The target is a HEAT repeat domain-containing protein from Zetaproteobacteria.

Target sequence: MKRLPGALMTDDDSQSSHAGFLLTVLADKDEDACLRENAAVYLGHMDDPMILAALICLASDADQYDRLLERCGNAIAETWDRNRDFDIRPVIDQVTEPAREAIRGWLNSK

Starting nanobody, numbered sequentially rather than by an antibody scheme: QVQLVESGGGLVQPGRSLRLSCAASGYIDDFDLMAWYRQAPGKQRELVASILGERRTNYADSVKGRFTISRDNGKNTVYLQMNSLKPEDTAVYYCNVFESDYWGQGTQVTVSS

Modelled complex:
Amino acid sequence: MKRLPGALMTDDDSQSSHAGFLLTVLADKDEDACLRENAAVYLGHMDDPMILAALICLASDADQYDRLLERCGNAIAETWDRNRDFDIRPVIDQVTEPAREAIRGWLNSK
Amino acid sequence: QVQLVESGGGLVQPGRSLRLSCAASGYIDDFDLMAWYRQAPGKQRELVASILGERRTNYADSVKGRFTISRDNGKNTVYLQMNSLKPEDTAVYYCNVFESDYWGQGTQVTVSS
Repeated sequence: MKRLPGALMTDDDSQSSHAGFLLTVLADKDEDACLRENAAVYLGHMDDPMILAALICLASDADQYDRLLERCGNAIAETWDRNRDFDIRPVIDQVTEPAREAIRGWLNSK
Repeated sequence: QVQLVESGGGLVQPGRSLRLSCAASGYIDDFDLMAWYRQAPGKQRELVASILGERRTNYADSVKGRFTISRDNGKNTVYLQMNSLKPEDTAVYYCNVFESDYWGQGTQVTVSS
């Protein structure tokens, strides 16, 4: 697998350039479900407090469909597991059941 | 692992246009995020444009209104139409599928009077 020198020098900056765009896609209820779900997955690979807050907000929205809520739950759990720098218990209590089950599934698979 | 080959660069005068192409070898999901980046000598690589699906696009402020990213999923190809080129656009241009570790050699764009 080959990497360019630029990728090695500025990976975090390159990812942050995509965050706003992906958040816009995730928030768009009229957008294609596959695009929204992929946005949630990609956002879960990023370490940004604003991204985490948006994922939790969406995961707490009972008007969203189950598959998207599950993706948000997975993204939240993956973010937590990388750094373990926040308490996930209040988040589990706050989110919708599909997101909660996704978080619990992640934690149990460890 | 998708491999990507950039083409279409060249030497052009300011105000002219170029169209860059990015051909993928292997499978790209219709819903993957694809993007063009550029790197000028002595500078860090920067995002130029991105496309998710066939219609959701995003652009760096410096190229908005001049550049257009597009995608032909049936041909596994992403394009960058570059109009009103400026000397500041001089760089090696790369395309990439988001989170792929593979980068091609890029295509050189030089805008010089």

Every structure and binding outcome here is computed, and none has been measured.

Step 1. The binder's G53, in CDR2, only grazes target L35. What does G53T do?

Prediction: The edit is expected to reduce affinity. T53 rests against L35, but binder F31 and D32 lose their hydrogen bonds to target N38 and Y42, respectively. The added side chain may disturb how the neighbouring CDR1 sits in this design. The starting nanobody remains the reference, the best design so far, on which each step builds.

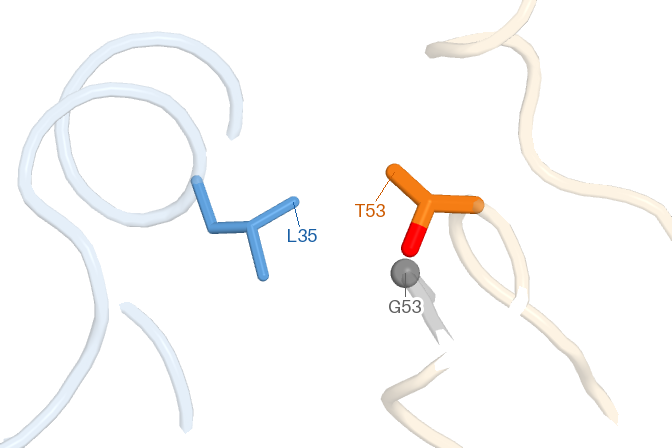
G53T beside target L35, with the old side chain in gray, the new one in orange and target residues in blue. Only one of the repeated predictions is pictured each time, with dashes for its possible hydrogen bonds; some don't hold up in repeat predictions, and the text doesn't count them.

Step 2. In CDR1, binder F31 touches target C34 and L35 and makes a backbone hydrogen bond to N38. In CDR2, N58 touches target F21. How do F31S and N58F fare together?

Prediction: A predicted gain, and both edits enter the reference. The pose shifts. S31 gives up L35 but keeps C34 and the backbone bond, and adds another hydrogen bond to N38. F58 lies against target S17, H18 and F21, a patch whose rings plausibly suit an aromatic partner. Binder S50 gains contact with H18, while binder L33 leaves H18 and F21, and binder D32 loses its bond to target Y42. This step alone cannot divide the credit.

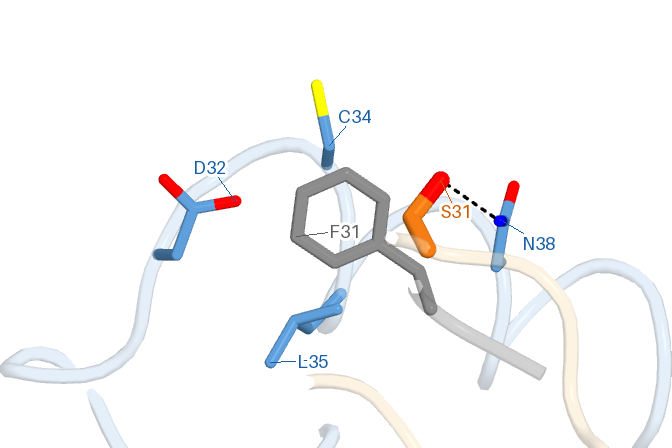
F31S with target D32, C34, L35 and N38.

Step 3. What follows from D101N, at a CDR3 position that has no consistent contact with the target?

Prediction: Expected affinity is essentially unchanged, and the reference keeps D101. N101 makes no lasting contact either, so the charge here probably matters little to the interface.

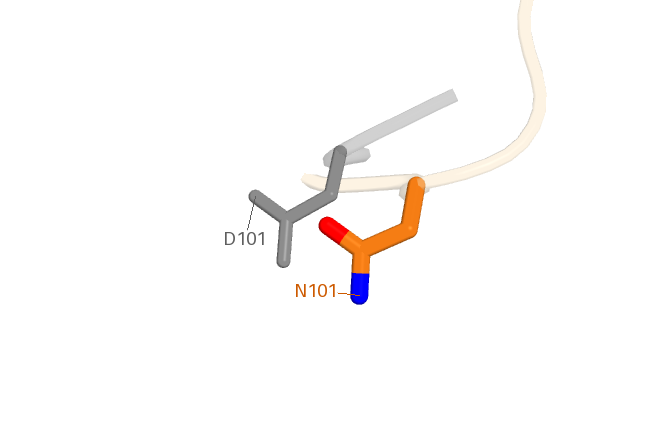
D101N, with no target residue near enough to be drawn.

Step 4. Binder S50, in CDR2, sits against target H18 and hydrogen-bonds to it. What is the effect of S50A?

Prediction: This is a large predicted loss, so S50 stays. The variant has no reliable modelled pose. Alanine differs from serine only in lacking the hydroxyl, which suggests that the bond to H18 helps seat the binder.

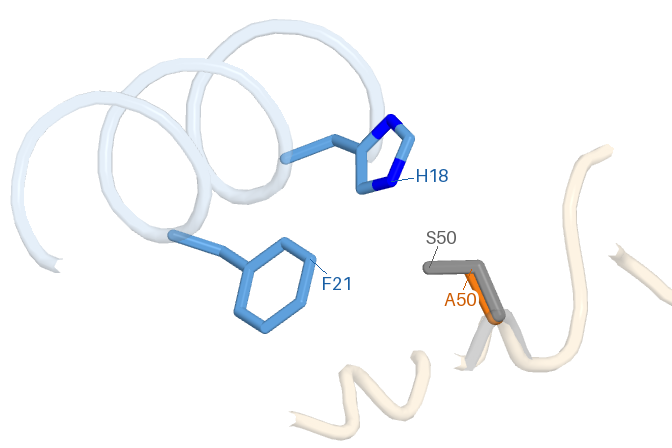
S50A laid onto the reference pose, near target H18 and F21.

Step 5. Binder F58 contacts target S17, H18 and F21. What happens when F58N restores the original residue?

Prediction: Reverting is expected to reduce affinity, and the reference keeps F58. In a shifted pose, N58 reaches only F21. Binder L33 regains H18 and F21, and framework Y37 bonds to H18, but binder S50 loses H18 and S31 loses target C34. Because S31 is present on both sides of this comparison, F58 earns credit of its own, probably for covering more of the patch.

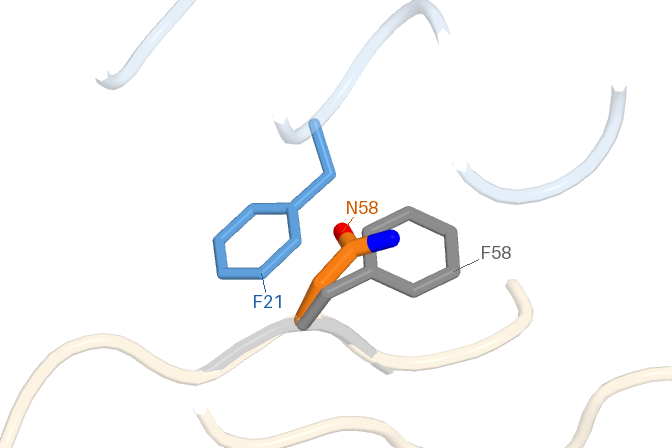
F58N beside target F21, with the old binder laid onto the new pose.

Step 6. Binder S50 bonds to target H18, while F98 in CDR3 lies against target H18, Y42 and M46. What comes of S50P with F98V?

Prediction: The pair is expected to reduce affinity sharply and is dropped. No dependable pose emerges. Proline removes the hydroxyl and constrains the backbone, and valine has much less reach than phenylalanine. Either could be responsible.

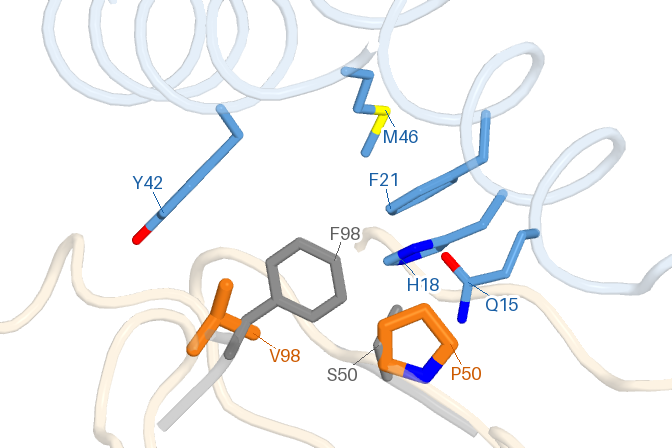
S50P and F98V laid onto the reference pose, with target Q15, H18, F21, Y42 and M46.

Step 7. In CDR2, L52 touches target V25 and L35, and G53 just brushes L35. How does the binder respond to L52V and G53I?

Prediction: With a large predicted loss, and neither edit is kept. V52 retains only L35, and I53 hardly reaches target E31 and D32. Binder R55 gains a salt bridge to E31, but binder L33 loses its backbone hydrogen bond to target Y42. Shortening residue 52 may weaken hydrophobic packing, and two adjacent β-branched residues may strain the loop.

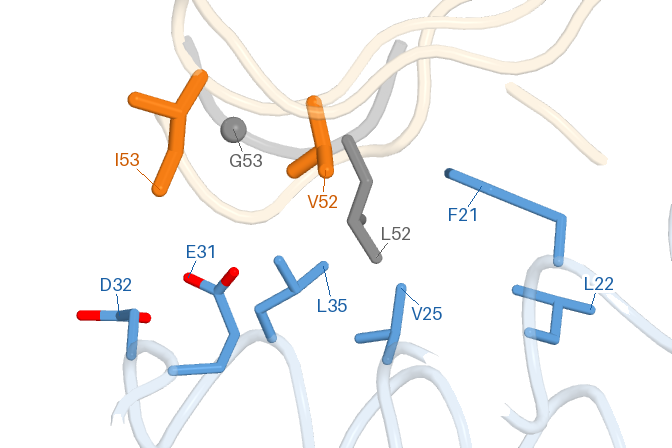
L52V and G53I with target F21, L22, V25, E31, D32 and L35.

Step 8. Binder R56, in CDR2, lies along target F21 and V25 and forms salt bridges with D28 and E31. Binder F58 covers target S17, H18 and F21. What do R56Y and F58H bring?

Prediction: Together they are expected to reduce affinity greatly, so the reference stands. The pose moves. Y56 touches F21, V25 and E31 and hydrogen-bonds to E31, but both salt bridges are gone. H58 bonds to S17 and keeps F21 while losing H18, and CDR1 picks up some packing. Removing the positive charge beside two acidic residues is a plausible cause, though the smaller, more polar ring at 58 may contribute.

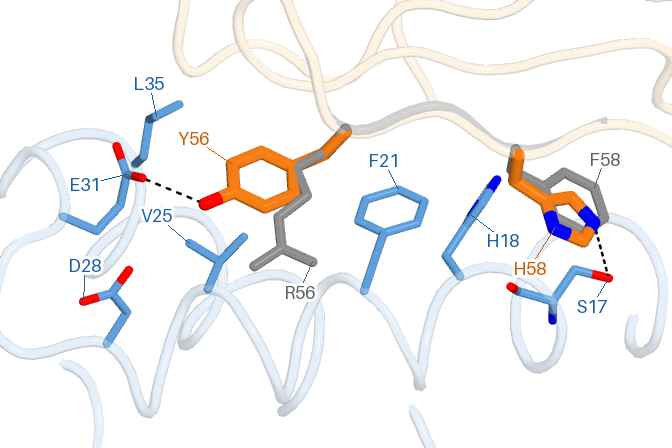
R56Y and F58H near target S17, H18, F21, V25, D28 and E31, with the old binder laid onto the new pose.

Step 9. In CDR1, L33 leans on target Y42 and makes a backbone hydrogen bond to it. Where does L33H lead?

Prediction: To a large predicted loss, and L33 is retained. H33 still touches Y42 but lacks the backbone bond, and binder S31 loses its hold on target C34 and N38. A polar ring seems to fit poorly in place of leucine, unsettling the nearby part of CDR1.

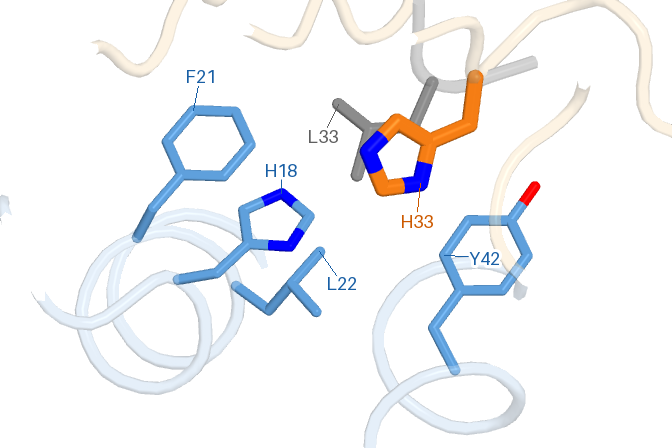
L33H with target H18, F21, L22 and Y42.

Step 10. Binder S50 bonds to target H18, and T57, also in CDR2, makes only glancing contact with target F21. What about S50Y with T57N?

Prediction: The predicted loss is large, and both edits are discarded. The variant cannot be placed on the target with confidence. Tyrosine may be too bulky to put its hydroxyl where serine's sits, although an effect of T57N cannot be excluded.

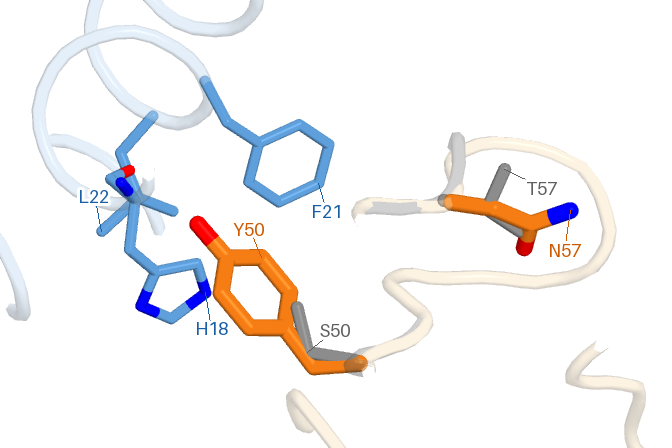
S50Y and T57N laid onto the reference pose, with target H18, F21 and L22.

Step 11. Binder L52 meets target V25 and L35, and binder F58 meets target S17, H18 and F21. What results from L52F and F58W?

Prediction: The pair is expected to enhance affinity and is carried into the reference. F52 keeps V25 and L35 and extends to target F21, L22, N38, A39 and Y42. W58 preserves the earlier packing and adds hydrogen bonding to the target backbone at Q15, S16 and S17. Binder R56 gains packing against target D28, while L33 loses its backbone bond to Y42. Phenylalanine probably fills a largely hydrophobic surface more fully, and tryptophan offers a ring NH that phenylalanine lacks. Their separate contributions are unknown.

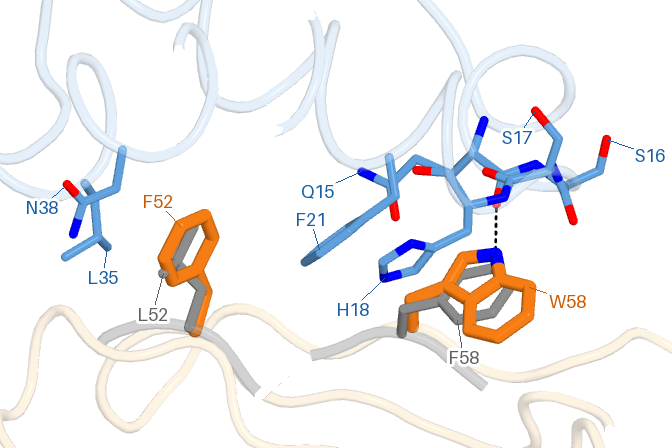
L52F and F58W with target Q15, S16, S17, H18, F21, L35 and N38.

Step 12. Binder F52 now touches target F21, L22, V25, L35, N38, A39 and Y42. In CDR3, E99 touches target Y42 and H45 and hydrogen-bonds to H45. How do F52D and E99I compare?

Prediction: A large predicted loss leaves the reference as it is. No trustworthy pose is found. Aspartate would bring a charge into mostly nonpolar surroundings, and isoleucine's side chain cannot bond to H45. Both are plausible costs.

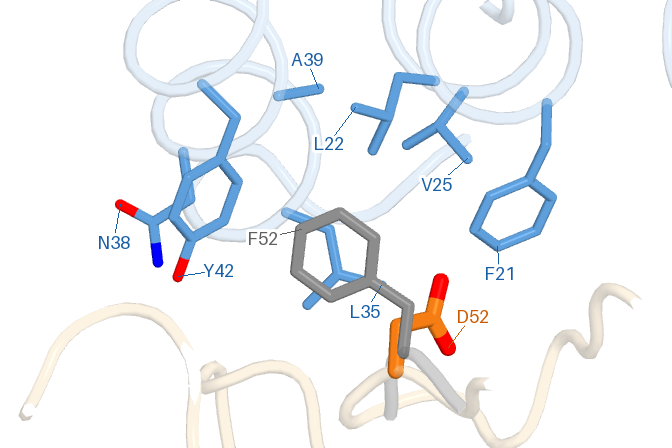
F52D laid onto the reference pose, with target F21, L22, V25, L35, N38, A39 and Y42.

Step 13. Binder G53 still only skims target L35. What does G53T do in the current reference?

Prediction: This time it gives a predicted gain, and T53 joins the reference. Its contact with L35 remains marginal, while binder F52 and R56 lose packing against target A39 and D28, respectively. These contacts do not explain the gain. The contrast with step 1 suggests that the edit's effect depends on the rest of the binder, which now carries S31, F52 and W58.

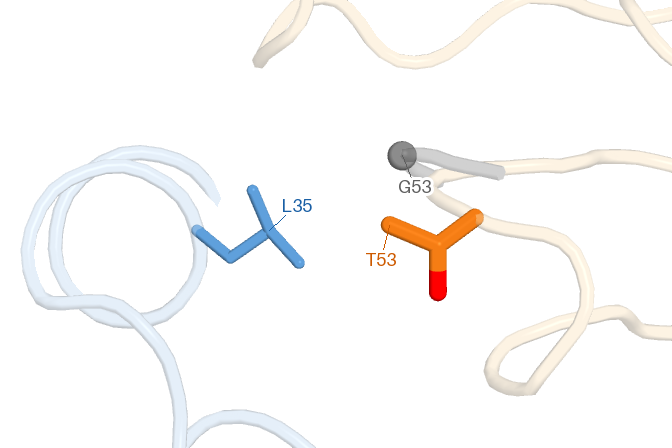
G53T beside target L35.

Step 14. Binder R56 rests on target F21, V25 and E31, with salt bridges to D28 and E31. Binder F98 touches target H18 and Y42. What is the effect of R56N with F98M?

Prediction: These edits are expected to reduce affinity and are not kept. N56 touches only F21, and M98 only Y42. Short, neutral asparagine cannot replace the salt bridges, which echoes step 8, but the lost contact between residue 98 and H18 may also matter.

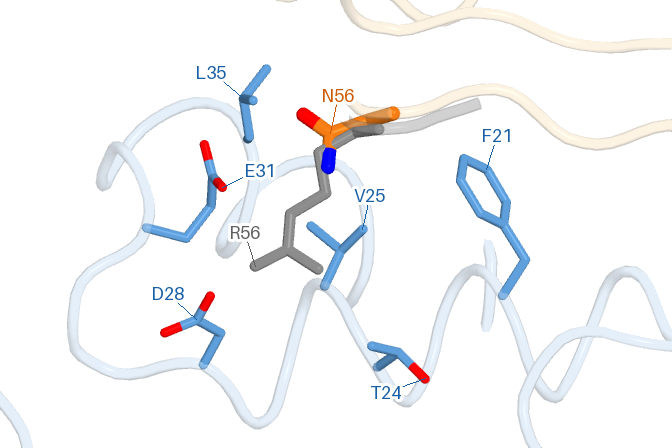
R56N with target F21, T24, V25, D28, E31 and L35.

Step 15. Binder S50 hydrogen-bonds to target H18, and Y59 in CDR2 scarcely reaches target S16. How do S50R and Y59F fare?

Prediction: They bring a large predicted loss, and the reference is unchanged. R50 still bonds to H18 and also presses against it, while F59 has no stable target contact. Binder L33 gains target F21, but F52 loses target N38, and W58 loses its bonds to the backbone of S16 and S17. Arginine's bulk may displace its neighbours, so a bond to H18 seems insufficient by itself. Y59F could share the blame.

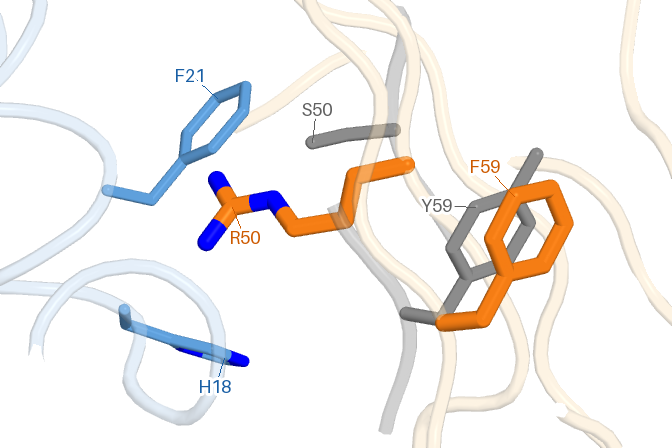
S50R and Y59F with target H18 and F21.

Step 16. Binder L33 touches target Y42. Binder W58 covers target S17, H18 and F21 and bonds to the backbone of S16 and S17. What happens with L33W and W58N?

Prediction: The combination is expected to reduce affinity severely and is set aside. It yields no convincing pose. Asparagine gives up the broad ring at 58, as in step 5, and tryptophan may crowd position 33, but the two effects cannot be separated.

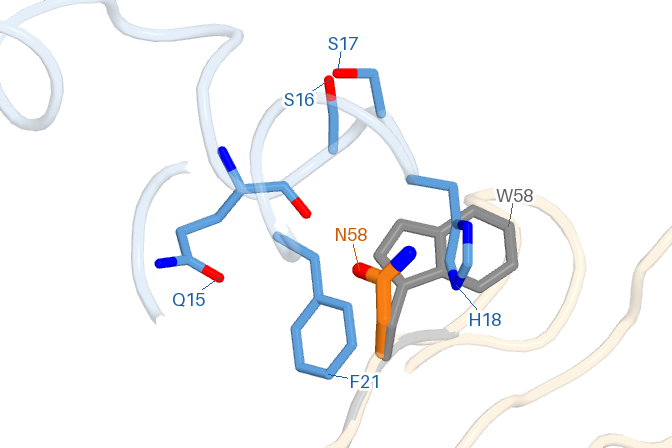
W58N laid onto the reference pose, with target Q15, S16, S17, H18 and F21.

The best design overall is the reference from step 13. It carries F31S, L52F, G53T and N58W, has a confidently modelled interface, and represents a large predicted gain over the start.

Final sequence: QVQLVESGGGLVQPGRSLRLSCAASGYIDDSDLMAWYRQAPGKQRELVASIFTERRTWYADSVKGRFTISRDNGKNTVYLQMNSLKPEDTAVYYCNVFESDYWGQGTQVTVSS

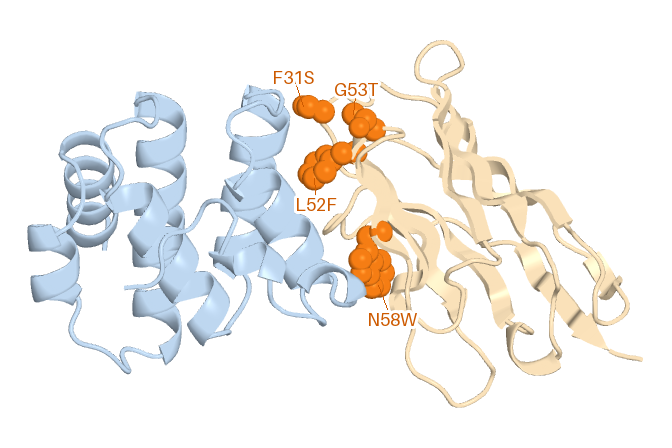
The whole final complex, with the target in pale blue, the binder in pale orange and side chains that differ from the start as orange spheres.

Against this target, the predictions favor an interface built mainly around the binder's CDR2. They prefer phenylalanine at 52, against the helical surface formed by target F21, L22, V25, L35, N38 and Y42. At 58 they prefer a large hydrophobic ring over target S17, H18 and F21, with tryptophan also able to bond to the backbone. Position 50 appears to need a small hydrogen-bonding side chain, serine, facing target H18. Position 56 appears to need a long, positive one, arginine, for target D28 and E31. The evidence for F52, R56 and tryptophan at 58 comes only from paired edits.

Around this core, the favored design has S31 bonding to target N38, L33 against target Y42, and framework L47 against target H18. In CDR3, aromatic F98 spans target H18 and Y42, and polar E99 bonds to target H45. Threonine at binder position 53 is favored with the other retained edits in place, but not in the starting design.

The predictions argue against removing the hydroxyl or adding bulk at binder position 50, shortening or charging 52, neutralizing 56, putting a smaller polar residue at 58, and replacing leucine with a ring at 33.